# Antibody mutations against toxin HicA

Target, toxin HicA: MNDEKLPILRPLELINALERIGFENTRKSKGSHFRYCHPDGRKTTVPVHKGKTIGRGLLRKILKDVNISVSELKKHL

Starting antibody Fv, numbered sequentially along each chain: VH: EVQLVESGGGLVQPGGSLRLSCAASGFTLSSYRMHWVRQAPGKGLEWVAYINPAIDNIDYADSVKGRFTISADTSKNTAYLQMNSLRAEDTAVYYCARETGPVTSYGYSYIGYWGQGTLVTVSS VL: DIQMTQSPSSLSASVGDRVTITCRASQDNGKNLAWYQQKPGKAPKLLIYSASSLQSGVPSRFSGSGSGTDFTLTISSLQPEDFATYYCQQKFGVQLTFGQGTKVEIK

A model of the two together, with the target as the first chain:
């Protein structure tokens, strides 16, 4: 369970954090949705819409996909 | 000691082909993100291609997409850049480059190691 | 498309001067920026990563600052061995984008 308050993030801030954790964008990305894969097999998709922050529900889904806590995410912001 | 040694450069006519090699030592190639970066004479640095062998992820600059192919042979610890349909604007020193940390490490990874470069000249 | 604009394109300074080079990104990418030094006939060398972190073995007279779109490389007291061209670089996904370079010449 997430016991910390979710940060308000723009897509690039989340992408930078995922990259610091070892995820990278793959050539299978489509449109405004960018696929991110980790060498250990974890995967997620990050939608990028200019000027918009990531909705709270979507951020929780992404953190679940990648199995990282809010605390761990915040270490890479 | 990490070393990257490029080879395969030379003079070639427009429309021709060359294959560049990047022999790596001091690290396991398949554990690191690798790039080719080129520099035309008197000009700045231009990113060309990327490979992450751990997840088979490859990408190219728009200027070379469809003409260049990056690959790696882990049994030889060597990366390659196959360059087809060469044009005069492809004339450059080509650098093989390794990111600072392995694909499994946390944190930002930037280019920490560069080879000496190999010159490709595309001219009639 | 990500574009990086360095300023100035070239500069001349005396030994001991403070030198400042700026890099402007077309998009906010936080602190995801590196600086490289390249001497004639040699490969580039990483100086600064993550906008402000000094790479091991780099003299402390080099420093970096900035975030978002505006970044600065500072040489606090220019030395004769600092004759070089300096490049900023961002990474978006796996793609790298370099600034056009700043050539530093000593008067």
């Amino acid at each position: 369970m997430n016991d910390e308050k979710l940060p308000i993030l723009r897509p690039l801030e989340l992408i930078n954090a995922l990259e610091r954790i070892g995820f990278e964008n793959t050539r299978k990305s489509k449109g405004s949705h960018f696929r991110y894969c980790h060498p250990d097999g974890r995967k997620t998709t990050v939608p990028v819409h200019k000027g918009k922050t990531i909705g709270r529900g979507l951020l929780r889904k992404i953190l679940k996909d990648v199995n990282i806590s809010v605390s761990e995410l915040k270490k890479h912001l | 000691e990490v070393q990257l040694v490029e080879s395969g450069g030379g003079l070639v006519q427009p429309g021709g082909s060359l294959r560049l090699s990047c022999a790596a030592s001091g690290f396991t190639l398949s554990s690191y993100r690798m790039h080719w970066v080129r520099q035309a004479p008197g000009k700045g640095l231009e990113w060309v291609a990327y490979i992450n062998p751990a997840i088979d992820n490859i990408d190219y600059a728009d200027s070379v997409k469809g003409r260049f192919t990056i690959s790696a042979d882990t049994s030889k610890n060597t990366a390659y850049l196959q360059m087809n349909s060469l044009r005069a604007e492809d004339t450059a020193v080509y650098y093989c480059a390794r990111e600072t940390g392995p694909v499994t490490s946390y944190g930002y990874s930037y280019i920490g190691y560069w080879g000496q470069g190999t010159l490709v000249t595309v001219s009639s | 498309d990500i574009q990086m604009t360095q300023s100035p394109s070239s500069l001349s300074a005396s030994v001991g001067d403070r030198v400042t080079i700026t890099c402007r990104a077309s998009q906010d990418n936080g602190k995801n920026l590196a600086w490289y030094q390249q001497k004639p006939g040699k490969a580039p060398k990483l100086l600064i990563y993550s906008a402000s972190s000094l790479q091991s073995g780099v003299p402390s007279r080099f420093s970096g600052s900035g975030s978002g779109t505006d970044f600065t490389l500072t040489i606090s007291s220019l030395q004769p061995e600092d004759f070089a061209t300096y490049y900023c670089q961002q990474k978006f996904g796996v793609q790298l984008t370099f600034g056009q370079g700043t050539k530093v010449e000593i008067k």

All structures and outcomes here are model predictions rather than measurements.

## Light-chain N to K at position 32

Is this CDR-L1 mutation a gain, a loss or a wash? A predicted loss. Light-chain N32 only grazes target N16, and the lysine variant has no reliable pose. A longer, positive side chain may fit poorly so near target R20. The starting design remains the baseline.

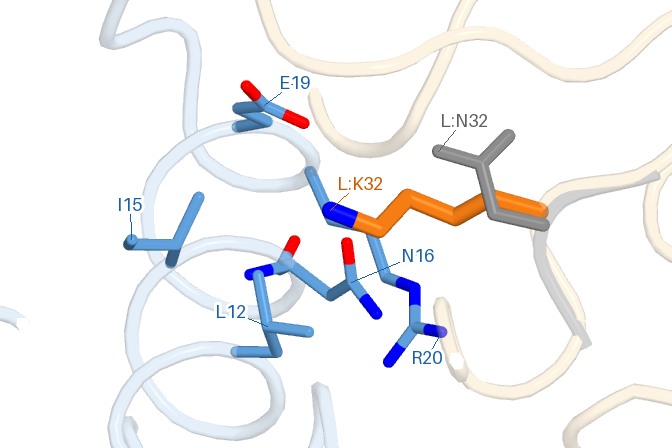
Light-chain N32 (gray) to K (orange), overlaid on the earlier pose near target N16, E19 and R20 (blue). In every panel, a dashed line is a polar contact in that particular model; the discussion ignores those that don't recur across predictions.

## Heavy-chain I to L at position 55

True or false: this CDR-H2 mutation changes binding very little? False; predicted binding improves. Isoleucine packs against target E24 and P39, while leucine, branching farther from the backbone, also reaches C37. That fit seems to outweigh two losses: heavy-chain Y106's packing on target I21 and Y108's hydrogen bond to target R20. This becomes the baseline.

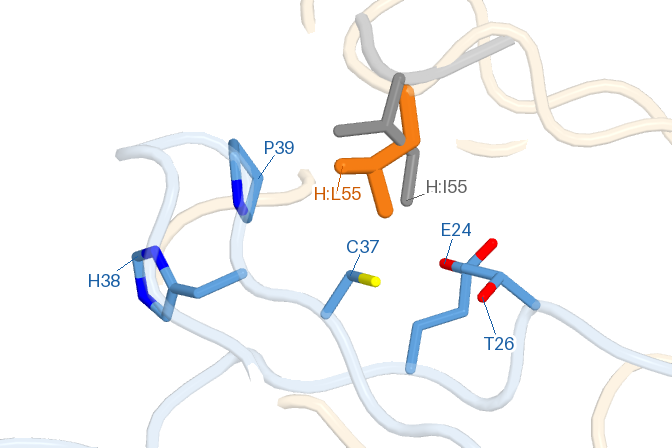
Heavy-chain I55 to L, with target E24, C37 and P39.

## Heavy-chain D to Y at position 59 and Y to D at position 106

Would this pair make the binder better? Probably not; it looks worse in the model. Heavy-chain D59 in CDR-H2 has no steady contact, while Y106 in CDR-H3 rests against target R20. No dependable pose emerges. Losing the aromatic packing may hurt, but either mutation could be responsible.

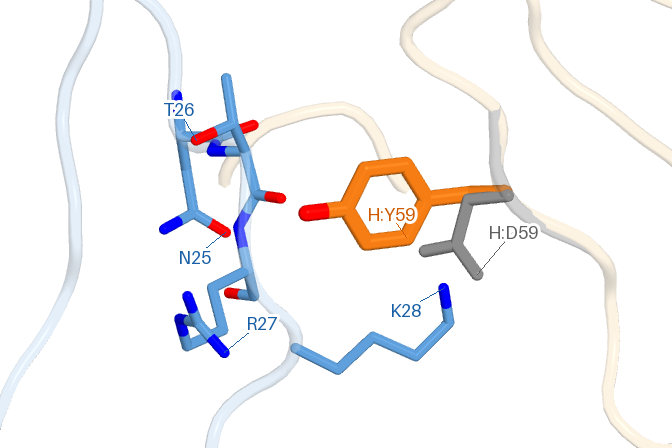
Heavy-chain D59 to Y, overlaid on the earlier pose near target T26, R27 and K28.

## Heavy-chain T to F at position 104 and Y to W at position 108

True or false: these CDR-H3 mutations weaken the binder? True, according to the prediction. In the baseline, heavy-chain T104 lies against target P39, and Y108 against target R20. The variant's pose is uncertain, perhaps because the larger rings crowd the loop.

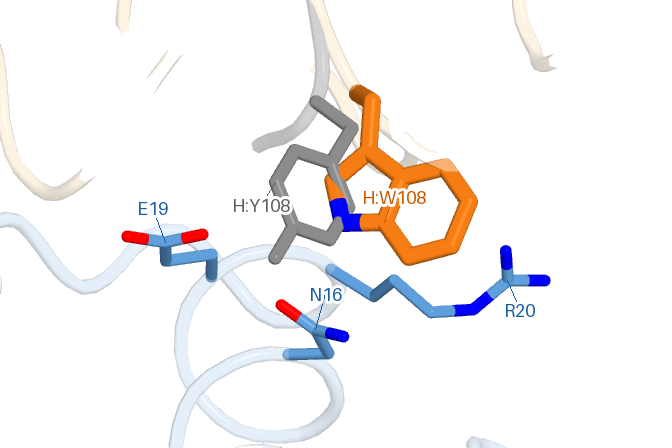
Heavy-chain Y108 to W, with target N16, E19 and R20.

## Heavy-chain Y to H at position 108 and light-chain G to L at position 30

Do these make a gain, a loss or a wash? A large predicted gain. In CDR-L1, glycine barely reaches target L12, whereas leucine covers L12, E13 and N16, giving that helix a hydrophobic partner. Heavy-chain H108 makes no steady contact, and both tyrosine contacts with target R20, from positions 106 and 108, disappear. Heavy-chain G107 regains a backbone hydrogen bond to R20. The leucine is the likelier contributor, though this trial cannot separate the two. Both join the baseline.

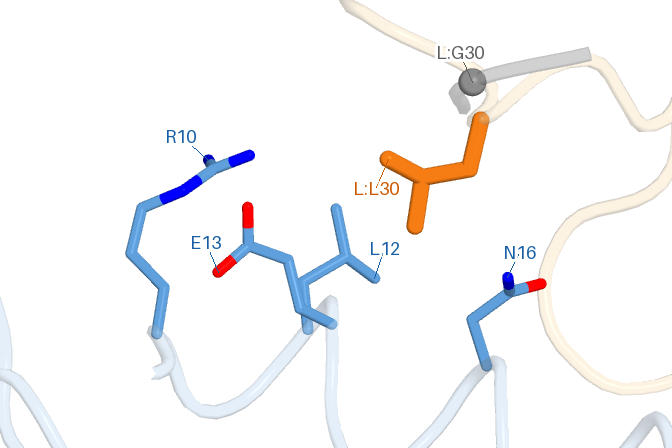
Light-chain G30 to L, with the old binder overlaid on the new pose beside target L12, E13 and N16.

## Heavy-chain L to I at position 55 and light-chain L to G at position 30

True or false: these reversions change binding very little? False; predicted binding deteriorates sharply. Heavy-chain L55 packs on target E24, C37 and P39, and light-chain L30 on target L12, E13 and N16. Without them the model finds no convincing pose, suggesting that heavy-chain H108 cannot sustain the earlier gain alone.

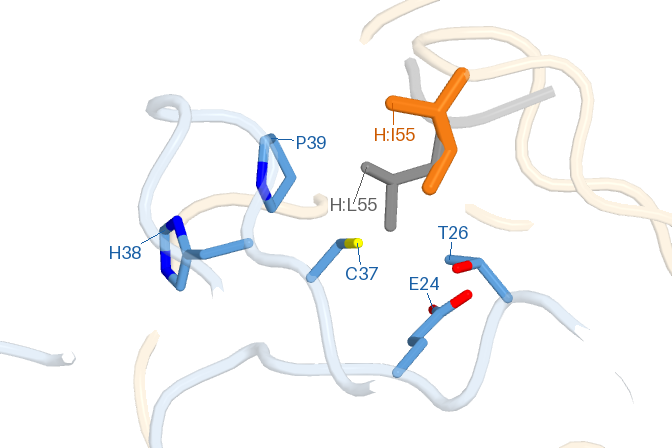
Heavy-chain L55 to I, overlaid on the earlier pose near target E24, C37 and P39.

## Heavy-chain L to N at position 55

Would asparagine make the binder better? Probably not; the prediction is far worse, with no reliable pose. Asparagine is close to leucine in shape but polar, so the patch formed by target E24, C37 and P39 appears to need a hydrophobic partner.

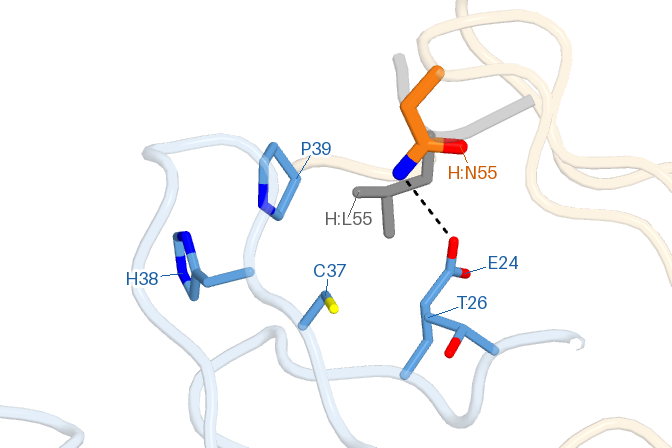
Heavy-chain L55 to N, with target E24, C37 and P39.

## Heavy-chain Y to W at position 106 and light-chain L to Q at position 30

True or false: this pair weakens the binder? True; predicted binding is much weaker. In this baseline, heavy-chain Y106 lies against target I21 and H76, and light-chain L30 covers target L12, E13 and N16. The variant cannot be placed confidently. Tryptophan's bulk, glutamine's polarity or both may be at fault.

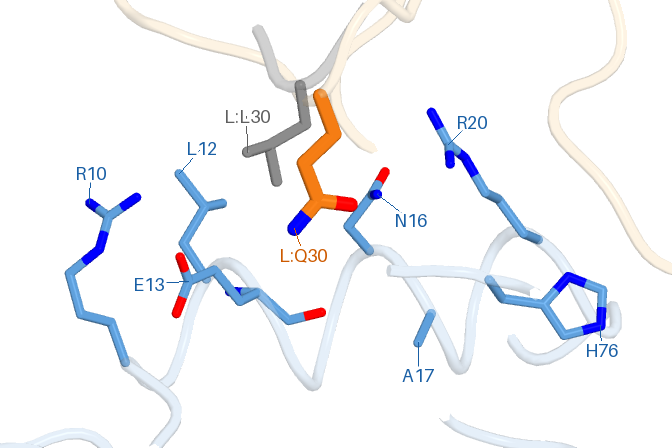
Light-chain L30 to Q, overlaid on the earlier pose near target L12, E13 and N16.

## Heavy-chain N to R at position 52 and G to L at position 107

Is this pair a gain, a loss or a wash? A large predicted loss. Heavy-chain N52 in CDR-H2 packs on target E24 and hydrogen-bonds to it, while G107 in CDR-H3 bonds backbone to backbone with target R20. No trustworthy pose remains. Arginine complements glutamate's charge, but both replacements may be too big for such close contacts.

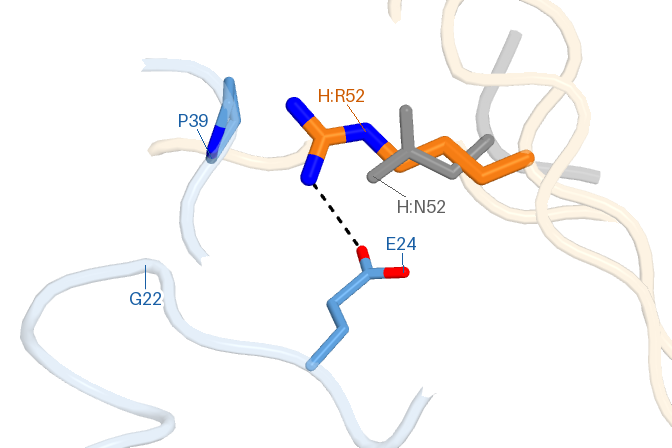
Heavy-chain N52 to R, with target G22, E24 and P39.

## Heavy-chain R to G at position 33 and S to D at position 105

True or false: these mutations change binding very little? False; predicted binding deteriorates. Heavy-chain R33 in CDR-H1 forms a salt bridge with target E24, and S105 in CDR-H3 grazes target R20 and I21. Neither replacement holds a contact. Some packing shifts, and heavy-chain G107 loses its backbone bond. The missing salt bridge is a plausible cause, though not an isolated one.

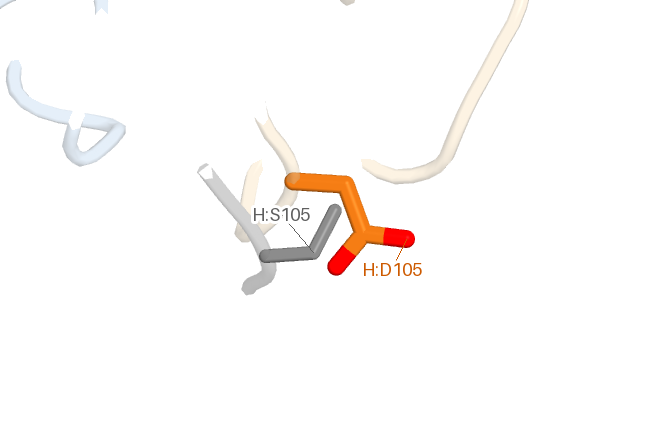
Heavy-chain S105 to D, with no target residue near enough to draw.

## Heavy-chain Y to H at position 50 and G to A at position 107

Would this pair make the binder better? Probably not; it looks far worse in the model. Heavy-chain Y50 in CDR-H2 packs on target E24 and hydrogen-bonds to it, but the shorter histidine scarcely reaches. Heavy-chain A107 only brushes target E19 and R20, without glycine's backbone bond. New contacts, including a salt bridge from light-chain K91 to target E19, apparently cannot compensate.

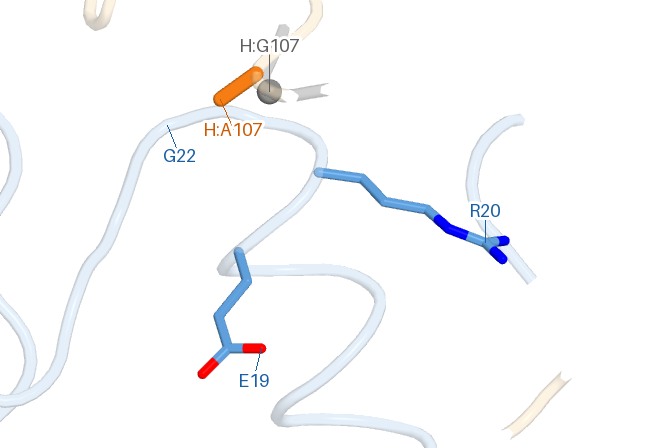
Heavy-chain G107 to A, with target E19, R20 and G22.

## Heavy-chain T to I at position 104 and light-chain D to G at position 28

True or false: these mutations weaken the binder? True, and by a wide predicted margin. Heavy-chain T104 has no steady contact in this baseline, and isoleucine adds packing on target P39. In CDR-L1, however, glycine removes the salt bridge between light-chain D28 and target R10. That loss may dominate, although the isoleucine could also hurt.

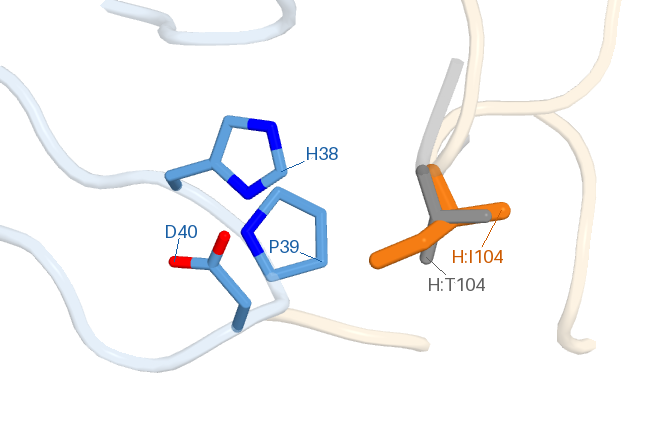
Heavy-chain T104 to I, with target H38, P39 and D40.

## Heavy-chain L to I at position 55 and S to K at position 105

Do these make a gain, a loss or a wash? A large predicted loss. Isoleucine keeps target E24 and P39 but loses C37, and lysine gives up serine's faint touch on target R20 and I21. The pose shifts, and heavy-chain A54 leaves target P39. This fits the earlier preference for leucine, though lysine may share the blame.

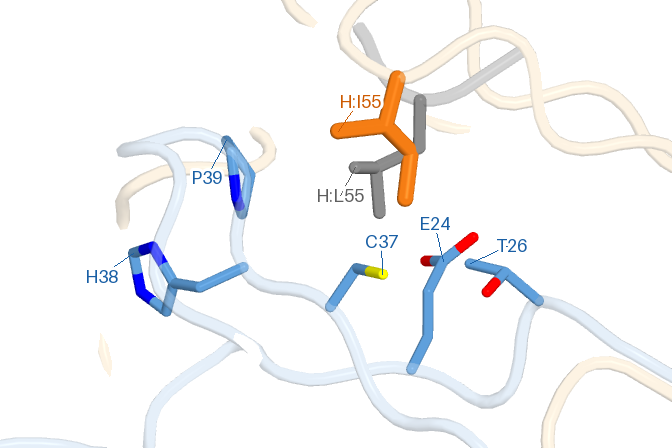
Heavy-chain L55 to I, with target E24, C37 and P39.

## Light-chain G to L at position 93

True or false: this CDR-L3 mutation changes binding very little? True, in the model. Glycine barely meets target E19, while leucine packs against target N25 and F34. There is evidently room for a side chain, but the contacts do not explain why filling it brings no benefit. The baseline keeps glycine.

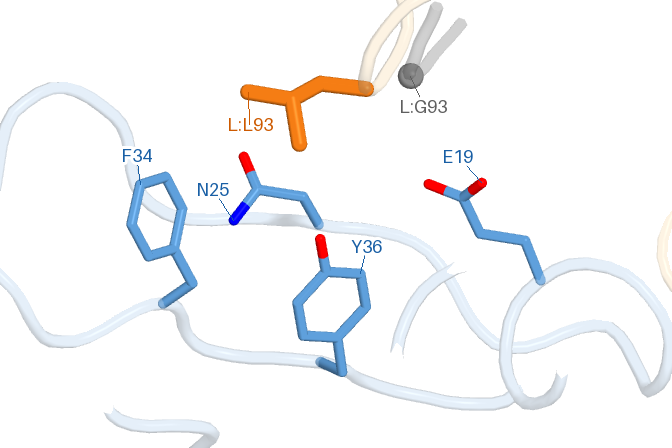
Light-chain G93 to L, with target E19, N25 and F34.

## Heavy-chain T to G at position 104 and light-chain G to T at position 93

Would this pair make the binder better? Probably, yes; predicted binding improves. Light-chain T93 packs on target N25 and F34, as leucine did. Heavy-chain G104 lightly touches target I21, G22, H38 and P39, where threonine had no steady contact. Glycine may let CDR-H3 settle closer, although heavy-chain A54 loses its packing on target P39. Both mutations enter the baseline.

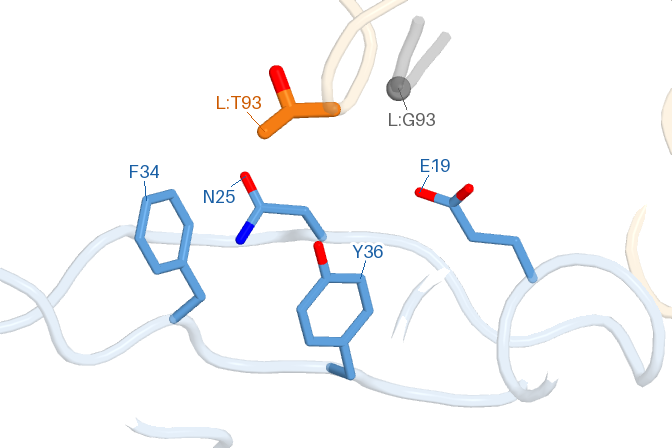
Light-chain G93 to T, with target E19, N25 and F34.

## Heavy-chain G to T at position 104 and H to Y at position 108

True or false: these reversions weaken the binder? True; it is predicted to bind more weakly. Heavy-chain H108 now hydrogen-bonds to target N16 and packs on E19 and R20, whereas tyrosine keeps only R20. Threonine trades glycine's light contacts for packing on target P39. Heavy-chain Y106 gains target R20 but loses I21 and a hydrogen bond to E72. Either reversion could be disturbing the loop.

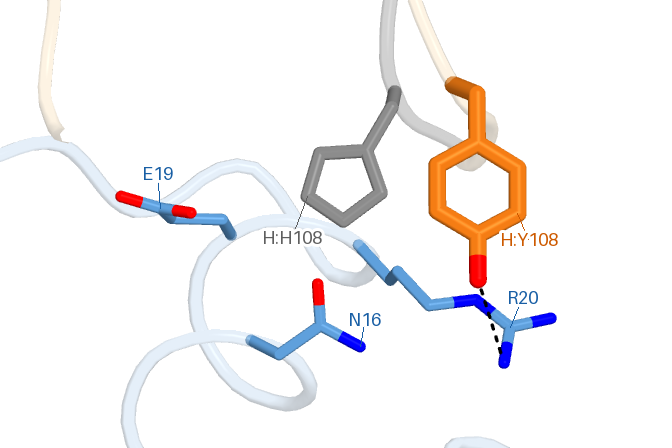
Heavy-chain H108 to Y, with target N16, E19 and R20.

## Heavy-chain G to T at position 104

Is this reversion alone a gain, a loss or a wash? A predicted loss. Threonine grazes only target H38 and P39. Heavy-chain A54 regains target P39, but Y106 loses target I21 and E72, and H108 loses target E19. This trial isolates glycine's benefit, which probably comes from letting its loop neighbors sit well.

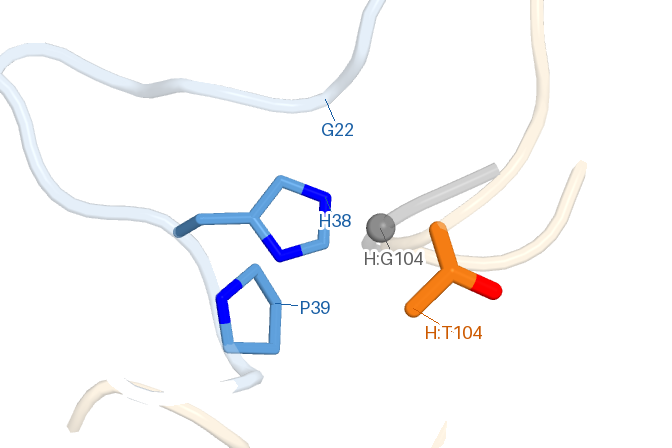
Heavy-chain G104 to T, with target G22, H38 and P39.

## Heavy-chain G to T at position 104 and light-chain L to D at position 30

True or false: this pair changes binding very little? False; predicted binding falls steeply. Threonine makes no steady contact, and aspartate only skims target L12 and N16. Heavy-chain Y106 and H108 lose their hydrogen bonds. The drop exceeds that from threonine alone, suggesting that a short, negative side chain poorly replaces leucine beside target L12 and E13.

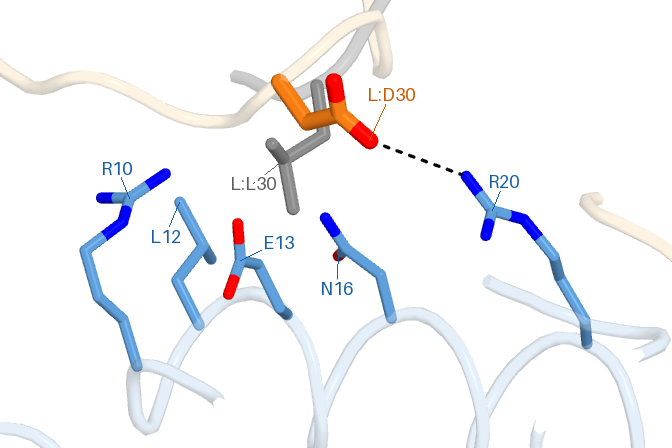
Light-chain L30 to D, with target L12, E13 and N16.

## What HicA wants from a binder

The best design carries heavy-chain L55, G104 and H108 with light-chain L30 and T93. It is predicted to bind far better than the start, with moderate confidence in its interface.

Final sequence: VH: EVQLVESGGGLVQPGGSLRLSCAASGFTLSSYRMHWVRQAPGKGLEWVAYINPALDNIDYADSVKGRFTISADTSKNTAYLQMNSLRAEDTAVYYCARETGPVGSYGHSYIGYWGQGTLVTVSS VL: DIQMTQSPSSLSASVGDRVTITCRASQDNLKNLAWYQQKPGKAPKLLIYSASSLQSGVPSRFSGSGSGTDFTLTISSLQPEDFATYYCQQKFTVQLTFGQGTKVEIK

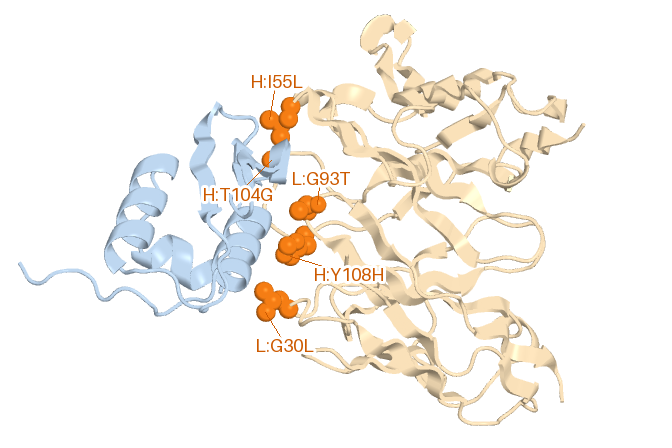
The final complex, with the target pale blue, the binder pale orange and mutated side chains as orange spheres.

The predictions favor surrounding target E24 with a salt bridge from heavy-chain R33 and hydrogen bonds from heavy-chain Y50, N52 and N57. Beside them, heavy-chain position 55 prefers leucine to isoleucine or asparagine, though only its E24 packing persists in the final model.

Along the target helix containing L12 and N16, they favor hydrophobic leucine at light-chain 30, asparagine at light-chain 32 and the nearby salt bridge from light-chain D28 to target R10. In heavy-chain CDR-H3, they favor glycine at 104 and 107, with Y106 reaching target I21, E72 and H76, and H108 reaching target N16, E19 and R20. Light-chain T93 packs on target N25 and F34, but its own benefit is unproven.

The predictions argue against polar replacements for either leucine, lysine at light-chain 32, added bulk in CDR-H3 and removing either salt bridge, though much of that evidence comes from paired mutations.